Target, a response regulator receiver domain-containing protein from Methylocapsa palsarum: MTPVSGLCLIVEDDPWIAFDLADYVSFSGYVLAGPFTTCRETLAYLKNQTPTLAIIDIKVLDGSSRLIIEKLTQKGVPFIIYSGYSRKHFTYTEIGSHTEWIQKPASAEKVLSAAERLLIPS

Starting design, a 79-residue minibinder: GEFERALRALREAVEANDYLRVIEAMRDLLRIRSGQPEIFMSTEPYAGKPLTPDQRRRIEAVLEALDRELEERRRRAAQ

Folding the sequences together gives this model.
């Protein structure tokens, strides 16, 4: 009985991007958390669960992902912000060494690889 | 089989111009491909919405790729 490699949270409201990320992430051996299309669903999940890493859109169907980002930071979960918006539209003092911003479009491979690099300490 | 039925459901959802059904079919395809019984792509906000031209173009590209995958599966099964 071999455990899965980790739990990857995906928060994305574009179904094509969500499908592409989820398909690649699961192919790479992760258990999927999501894909969630709203902050409400994501925050409910995070209440009792801690993913290994996360890929988060900055804005989803019910608004900004600010509370998700705050919760992930509190939990010490590394995450990628994967956004169609320029980083300059958002000022996040909480975005530190365990986060990276990738502007859409990018391959699912690039996004997951970036997230995995954040898992490596030092 | 199961993959063929899910792909047919996706094609039918696109023909019906029903974005909610497209999301449901994509969720089913993810379940099949990942082997995970729970995929949480919410469909509630999409109820009653048609596909935009951009969404249609994207899904038609996905369908073409999945049709090629289905053909490969059939060839391997025939050997």
């Amino acid at each position: 009985m071999t455990p899965v490699s980790g739990l990857c949270l995906i928060v994305e409201d574009d179904p094509w991007i969500a499908f592409d990320l989820a398909d690649y992430v699961s192919f790479s051996g992760y258990v999927l958390a999501g894909p969630f299309t709203t902050c409400r669903e994501t925050l409910a999940y995070l209440k009792n669960q801690t993913p290994t890493l996360a890929i988060i859109d900055i804005k989803v169907l019910d608004g900004s992902s600010r509370l998700i980002i705050e919760k992930l930071t509190q939990k010490g979960v590394p995450f990628i912000i994967y956004s169609g918006y320029s980083r300059k539209h958002f000022t996040y003092t909480e975005i530190g060494s365990h986060t990276e911003w990738i502007q859409k479009p990018a391959s699912a491979e690039k996004v997951l690889s970036a997230a995995e690099r954040l898992l490596i300490p030092s | 089989g199961e993959f063929e039925r899910a792909l047919r459901a996706l094609r039918e959802a696109v023909e019906a111009n029903d974005y909610l059904r497209v999301i449901e079919a994509m969720r089913d395809l993810l379940r099949i491909r990942s082997g995970q019984p729970e995929i949480f792509m919410s469909t509630e906000p999409y109820a009653g919405k048609p596909l935009t031209p951009d969404q249609r173009r994207r899904i038609e590209a996905v369908l073409e790729a999945l049709d090629r995958e289905l053909e490969e599966r059939r060839r391997r099964a025939a050997q």

The site combined a hydrophobic helical patch on the target (Pro15, Trp16, Phe19), flanked by Asp14 and Asp23, with a strand and loop running from Val31 to Thr37. The binder's second and third helices met the patch, and the loop between them followed the strand and loop. All structures and outcomes here were computed, and none was measured in an assay. Each variant was made from the incumbent, the best design up to that point.

## Variant 1: Leu30→Arg

Leu30, in the binder's second helix, rested against the target's Phe19, Ala22 and Asp23. Substituting arginine was predicted to weaken binding. The variant could not be placed reliably on the target. Even with an aspartate nearby, a charged group probably fitted this largely nonpolar spot poorly.

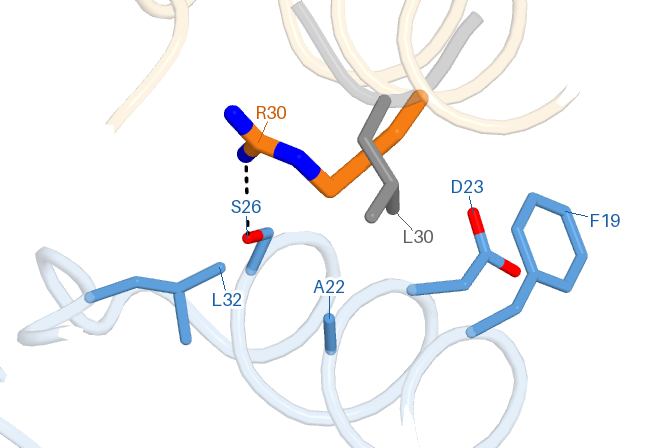
Leu30→Arg beside target Phe19, Ala22 and Asp23, with the old side chain in gray, the new one in orange and target residues in blue. In every panel, a dashed line is a polar contact in that particular model; a bond that most other predictions lack is treated as absent in the text.

## Variant 2: Phe40→Pro

The binder's loop residue Phe40 lay against target Gly34 and Phe36. With proline there, the modelled interaction got stronger, and this variant became the incumbent. Proline kept the same partners, while binder Leu30 reached target Leu32. Because proline restricts the backbone, it may have held the loop in a shape suited to the target.

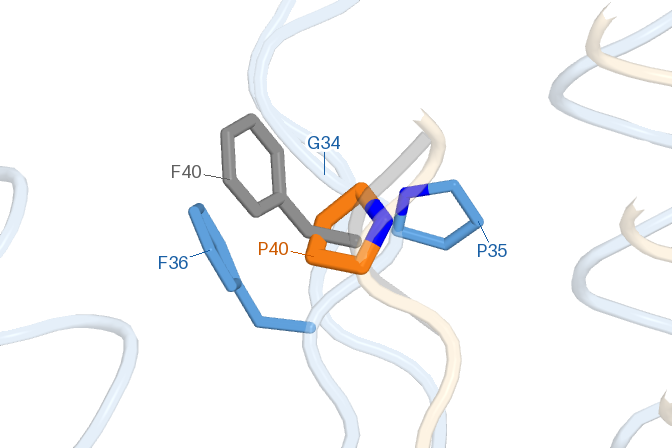
Phe40→Pro with target Gly34, Pro35 and Phe36.

## Variant 3: Arg33→Asn

From the binder's second helix, Arg33 formed a salt bridge with target Asp23. Asparagine was predicted to destabilize the complex. It only grazed the aspartate, although binder Gln55 gained contact with target Trp16. A short, neutral side chain presumably could not make up for the lost charge pair.

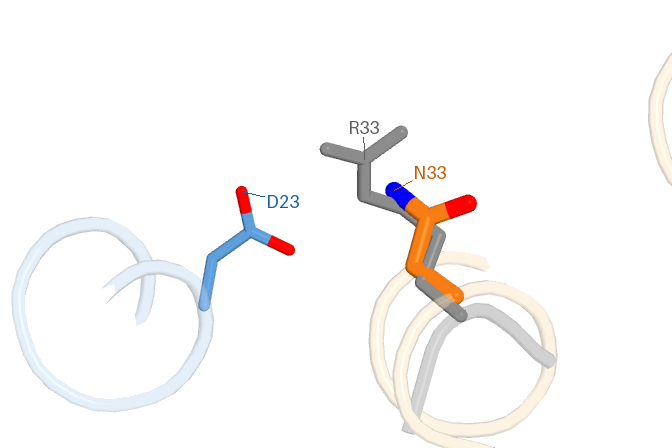
Arg33→Asn opposite target Asp23.

## Variant 4: Gln55→Ala

Gln55, in the binder's third helix, had no consistent contact with the target. Trimming it to alanine was predicted to improve binding, and the substitution was carried forward. Alanine just brushed target Trp16, and binder Tyr19 lost contact with target Pro15. These contacts do not explain the gain, though alanine's preference for helices may have contributed.

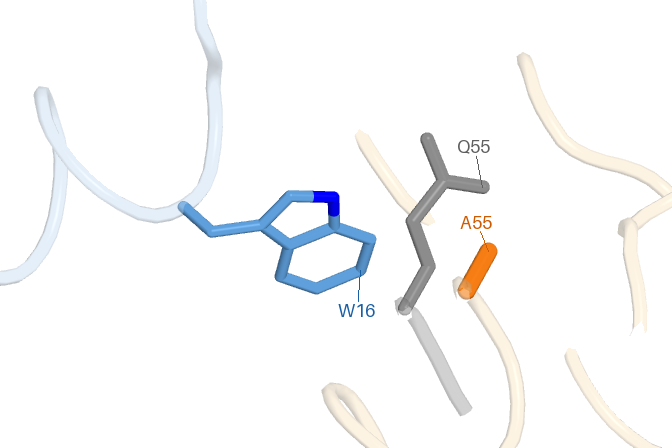
Gln55→Ala near target Trp16.

## Variant 5: Arg58→Leu

A turn further along that helix, Arg58 made a salt bridge with target Asp14 and leaned on target Trp16. The modelled interaction got weaker with leucine. It still touched the tryptophan, but the salt bridge disappeared, as did the contacts that binder Tyr19 and Ile59 made with that ring, including the tyrosine's hydrogen bond. Any of these losses could have mattered.

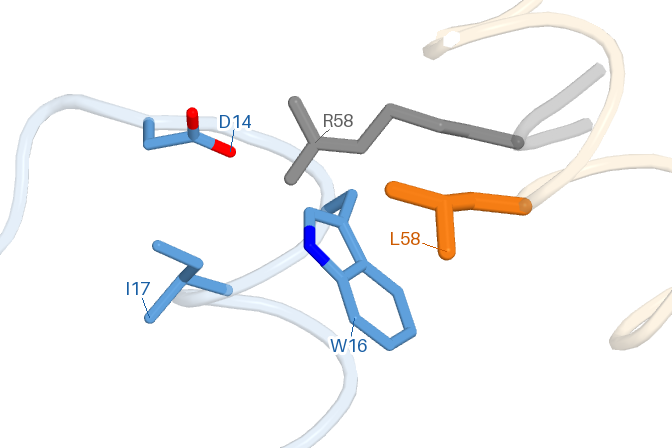
Arg58→Leu with target Asp14, Trp16 and Ile17.

## Variant 6: Gln36→Asn

Gln36, in the binder's loop, sat against target Leu32 and hydrogen-bonded to its backbone. Asparagine, one methylene shorter, was predicted to impair binding severely. The hydrogen bond survived without the packing, while binder Pro40 and Ser42 gained contacts with target Pro35 and Thr37, respectively. Holding the bond with a shorter arm may have strained the loop, but the contacts alone hardly account for so large a drop.

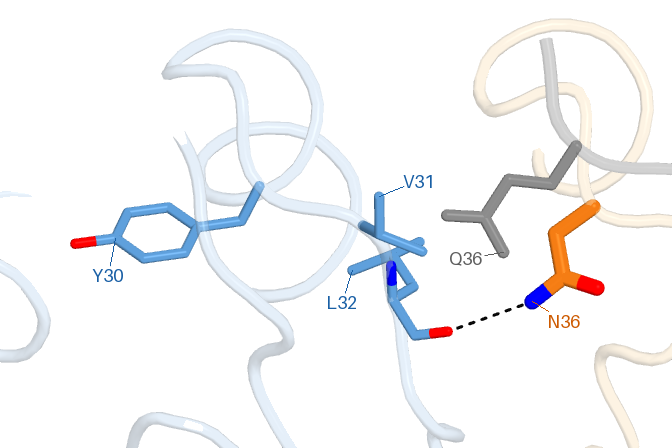
Gln36→Asn alongside target Tyr30, Val31 and Leu32.

## Variant 7: Met41→Phe

The binder's loop residue Met41 touched target Pro15 and Pro35. Phenylalanine was predicted to strengthen binding greatly, giving a new incumbent. The ring kept both prolines as partners and added the target's Asp13, Asp14, Ala18, Phe19 and Thr37. Binder Ile23 and Arg27 now met target Phe19, and binder Ile39 met target Pro35, although binder Arg58 lost its salt bridge. A broad, rigid ring apparently filled the space between the target's helix and loop better than flexible methionine had.

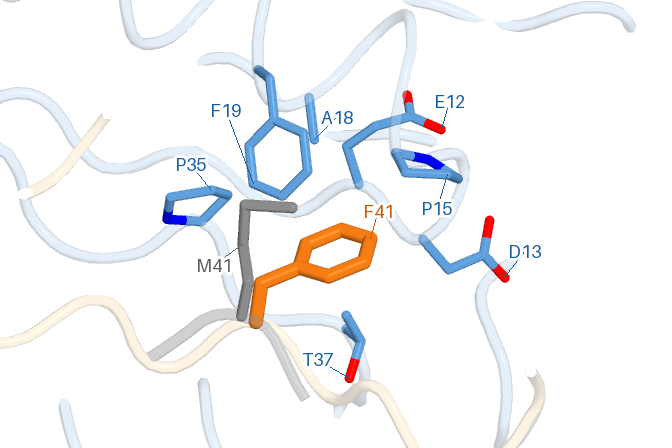
Met41→Phe among target Asp13, Pro15, Ala18, Phe19, Pro35 and Thr37.

## Variant 8: Phe41→Leu

Binder Phe41 now spanned the gap from target Pro15 and Phe19 to Pro35 and Thr37. Exchanging it for leucine was predicted to destabilize the complex. Leucine made only glancing contact with target Pro15, Ala18, Pro35 and Thr37, and binder Ile23 and Arg27 came away from target Phe19. Hydrophobicity without the ring's size and shape seemed insufficient.

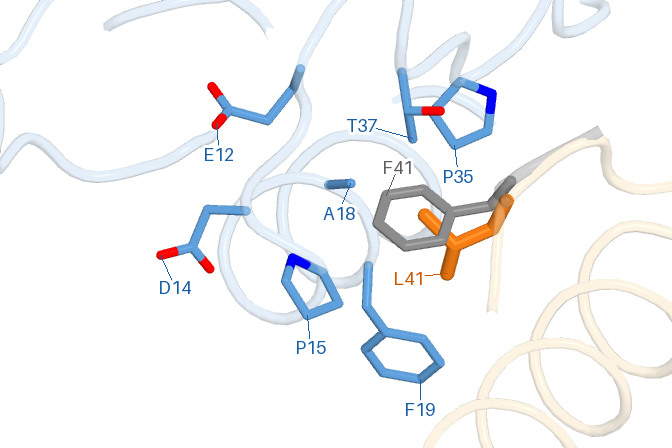
Phe41→Leu among target Pro15, Ala18, Phe19, Pro35 and Thr37.

## Variant 9: Phe41→Arg

Besides its nonpolar partners, binder Phe41 bordered target Asp13 and Asp14. With arginine in its place, the modelled interaction got much weaker. No dependable binding arrangement emerged. The nearby acids probably could not compensate for losing the ring and putting a charge among hydrophobic groups.

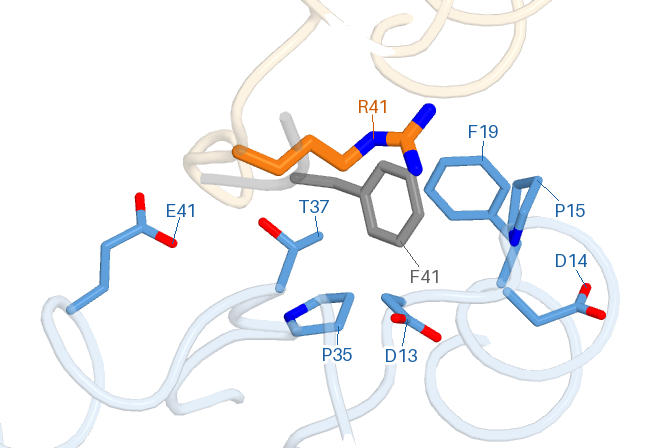
Phe41→Arg, overlaid on the incumbent's pose, with target Asp13, Asp14, Pro15, Phe19 and Pro35.

## Variant 10: Ile39→Trp

In the binder's loop, Ile39 contacted target Pro35. Tryptophan was predicted to weaken binding sharply. It reached target Ala18 and Phe19 as well as Pro35, but binder Ile23, Arg27 and Phe41 all lost contact with target Phe19. Binder Val22 met target Trp16, and the salt bridge from binder Arg58 returned. The bulky indole may have made its own contacts by displacing better ones.

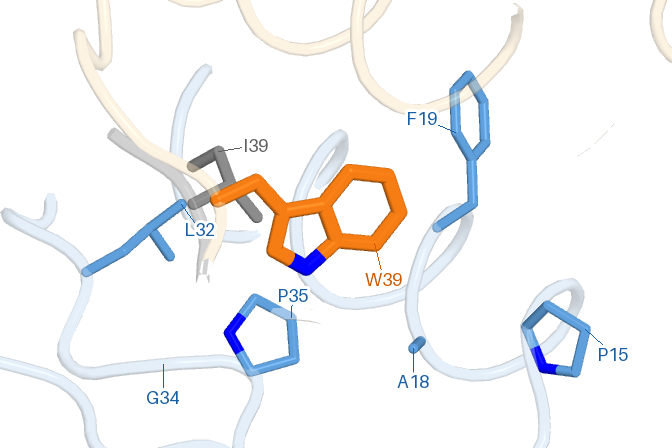
Ile39→Trp near target Ala18, Phe19 and Pro35.

## Variant 11: Gln36→Trp

Binder Gln36 still held target Leu32 through packing and a backbone hydrogen bond. A tryptophan here was predicted to destabilize the complex greatly, and the binder's placement became uncertain. Together with the asparagine variant, this suggested that the edge of the target's strand needed both glutamine's amide and its length.

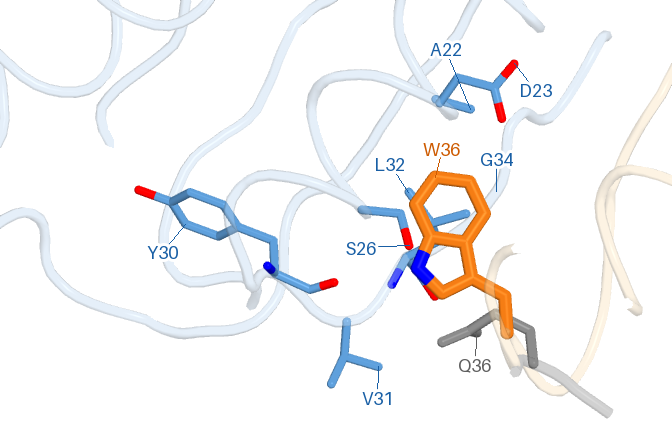
Gln36→Trp, superimposed on the incumbent's pose, near target Ser26, Tyr30, Val31 and Leu32.

## Variant 12: Ile59→Thr

Ile59, in the binder's third helix, pressed against target Trp16. Threonine left predicted binding essentially unchanged, so the incumbent kept isoleucine. The new hydroxyl side chain hydrogen-bonded to the tryptophan, while binder Tyr19 stopped doing so. Among other shifts, binder Arg58 regained its salt bridge and binder Pro45 left target Leu61. Gains and losses plausibly cancelled.

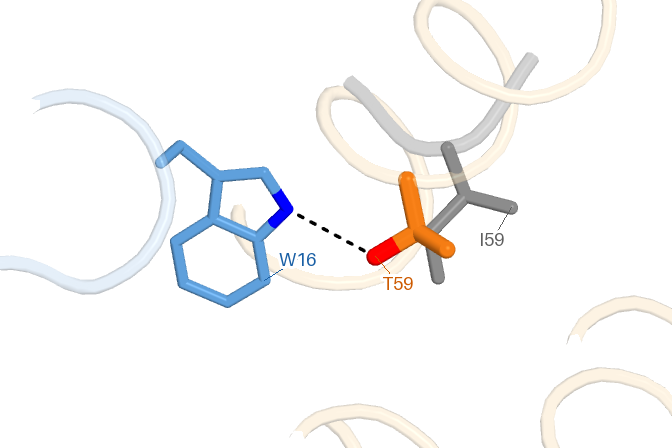
Ile59→Thr beside target Trp16.

## Variant 13: Leu30→Lys

In the incumbent, Leu30 sat against target Phe19, Ala22 and Asp23. The substitution to lysine was predicted to impair binding heavily. The resulting model was too uncertain to read contacts from, but as with arginine, partly burying a charge was a likely cost.

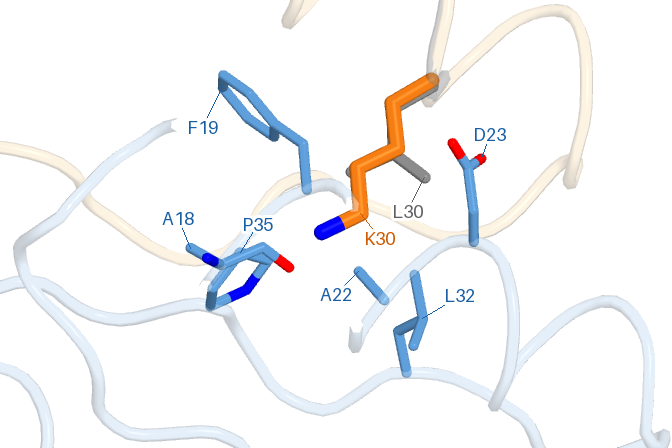
Lysine in place of Leu30, overlaid on the incumbent's pose, with target Phe19, Ala22 and Asp23.

## Variant 14: Leu30→Gln

Glutamine, polar but uncharged, replaced the same leucine opposite target Phe19, Ala22 and Asp23. The modelled interaction got far weaker, again without a trustworthy docking geometry. Charge was therefore unlikely to be the whole problem at this position: arginine, lysine and glutamine all put a polar tip where a branched hydrocarbon had been.

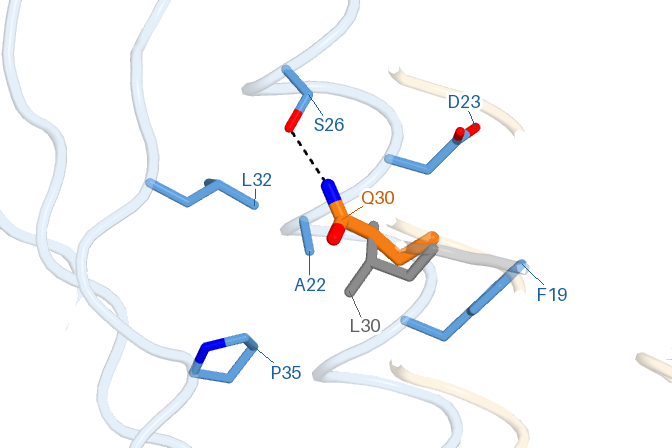
Leu30→Gln with target Phe19, Ala22, Asp23 and Leu32.

## Variant 15: Pro40→Leu

Binder Pro40 nestled against target Gly34 and Phe36. Changing it to leucine was predicted to weaken binding by a wide margin. Leucine kept only the phenylalanine contact, and binder Ile39 parted from target Pro35, though binder Gln36 picked up target Val31. Since proline outperformed both phenylalanine and leucine, loop shape probably mattered more here than hydrophobic bulk.

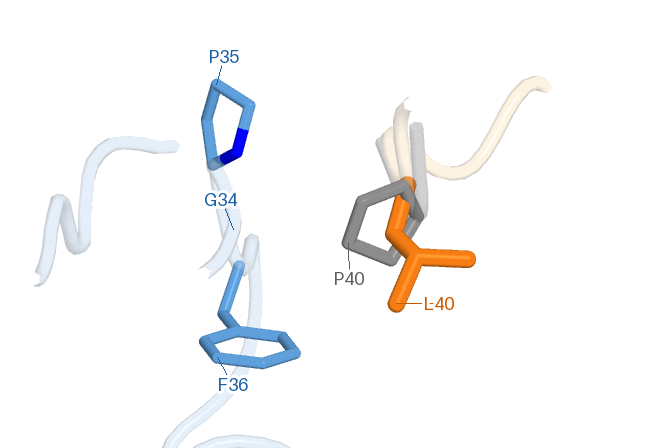
Pro40→Leu against target Gly34, Pro35 and Phe36.

## Variant 16: Arg58→Phe

The incumbent's Arg58 lay on target Trp16, without its earlier salt bridge. Phenylalanine was predicted to impair binding. It also touched the tryptophan, so the contacts offer no clear explanation. With leucine likewise disfavored, a positive charge near the target's acidic residues may have helped even without a steady salt bridge.

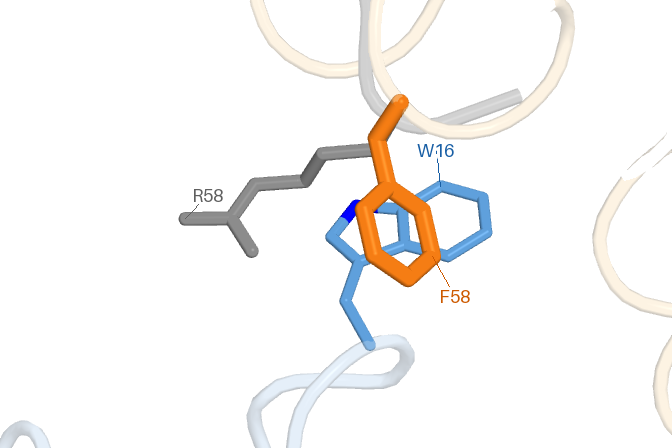
Arg58→Phe next to target Trp16.

## The resulting design

The best design overall was variant 7, which carried Phe40→Pro, Gln55→Ala and Met41→Phe. It was predicted to bind far more strongly than the starting design, and its interface was modelled with confidence.

Final sequence: GEFERALRALREAVEANDYLRVIEAMRDLLRIRSGQPEIPFSTEPYAGKPLTPDARRRIEAVLEALDRELEERRRRAAQ

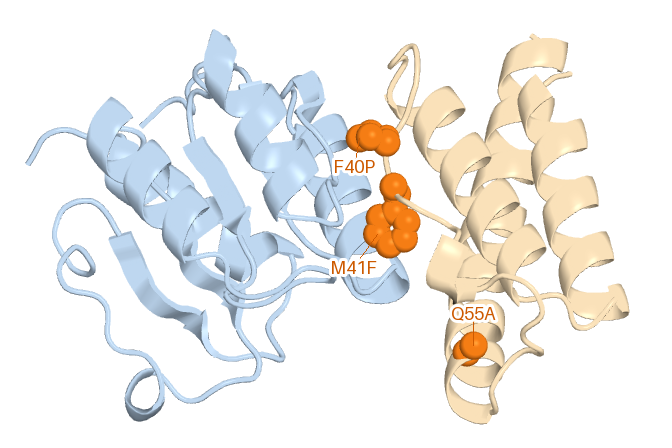
The whole final complex, with the target in pale blue, the binder in pale orange and the side chains that differ from the start as orange spheres.

## What this target wants

In the binder's loop, the predictions favored phenylalanine at 41 to span the target's helix and loop, proline at 40 beside it, and glutamine at 36 to reach the backbone of target Leu32. On the second helix, they favored hydrophobic leucine at 30 against target Phe19 and Ala22, and arginine at 33 paired with target Asp23. Around target Trp16, they preferred a small alanine at binder position 55 and arginine at 58, while 59 accepted either isoleucine or threonine.

The predictions argued against polar or charged side chains at binder position 30, a smaller or charged one at 41, and shortening or enlarging the glutamine at 36. They also disfavored a bulky ring at 39, larger hydrophobic residues at 40, a short neutral amide at 33, and hydrophobic replacements for the arginine at 58.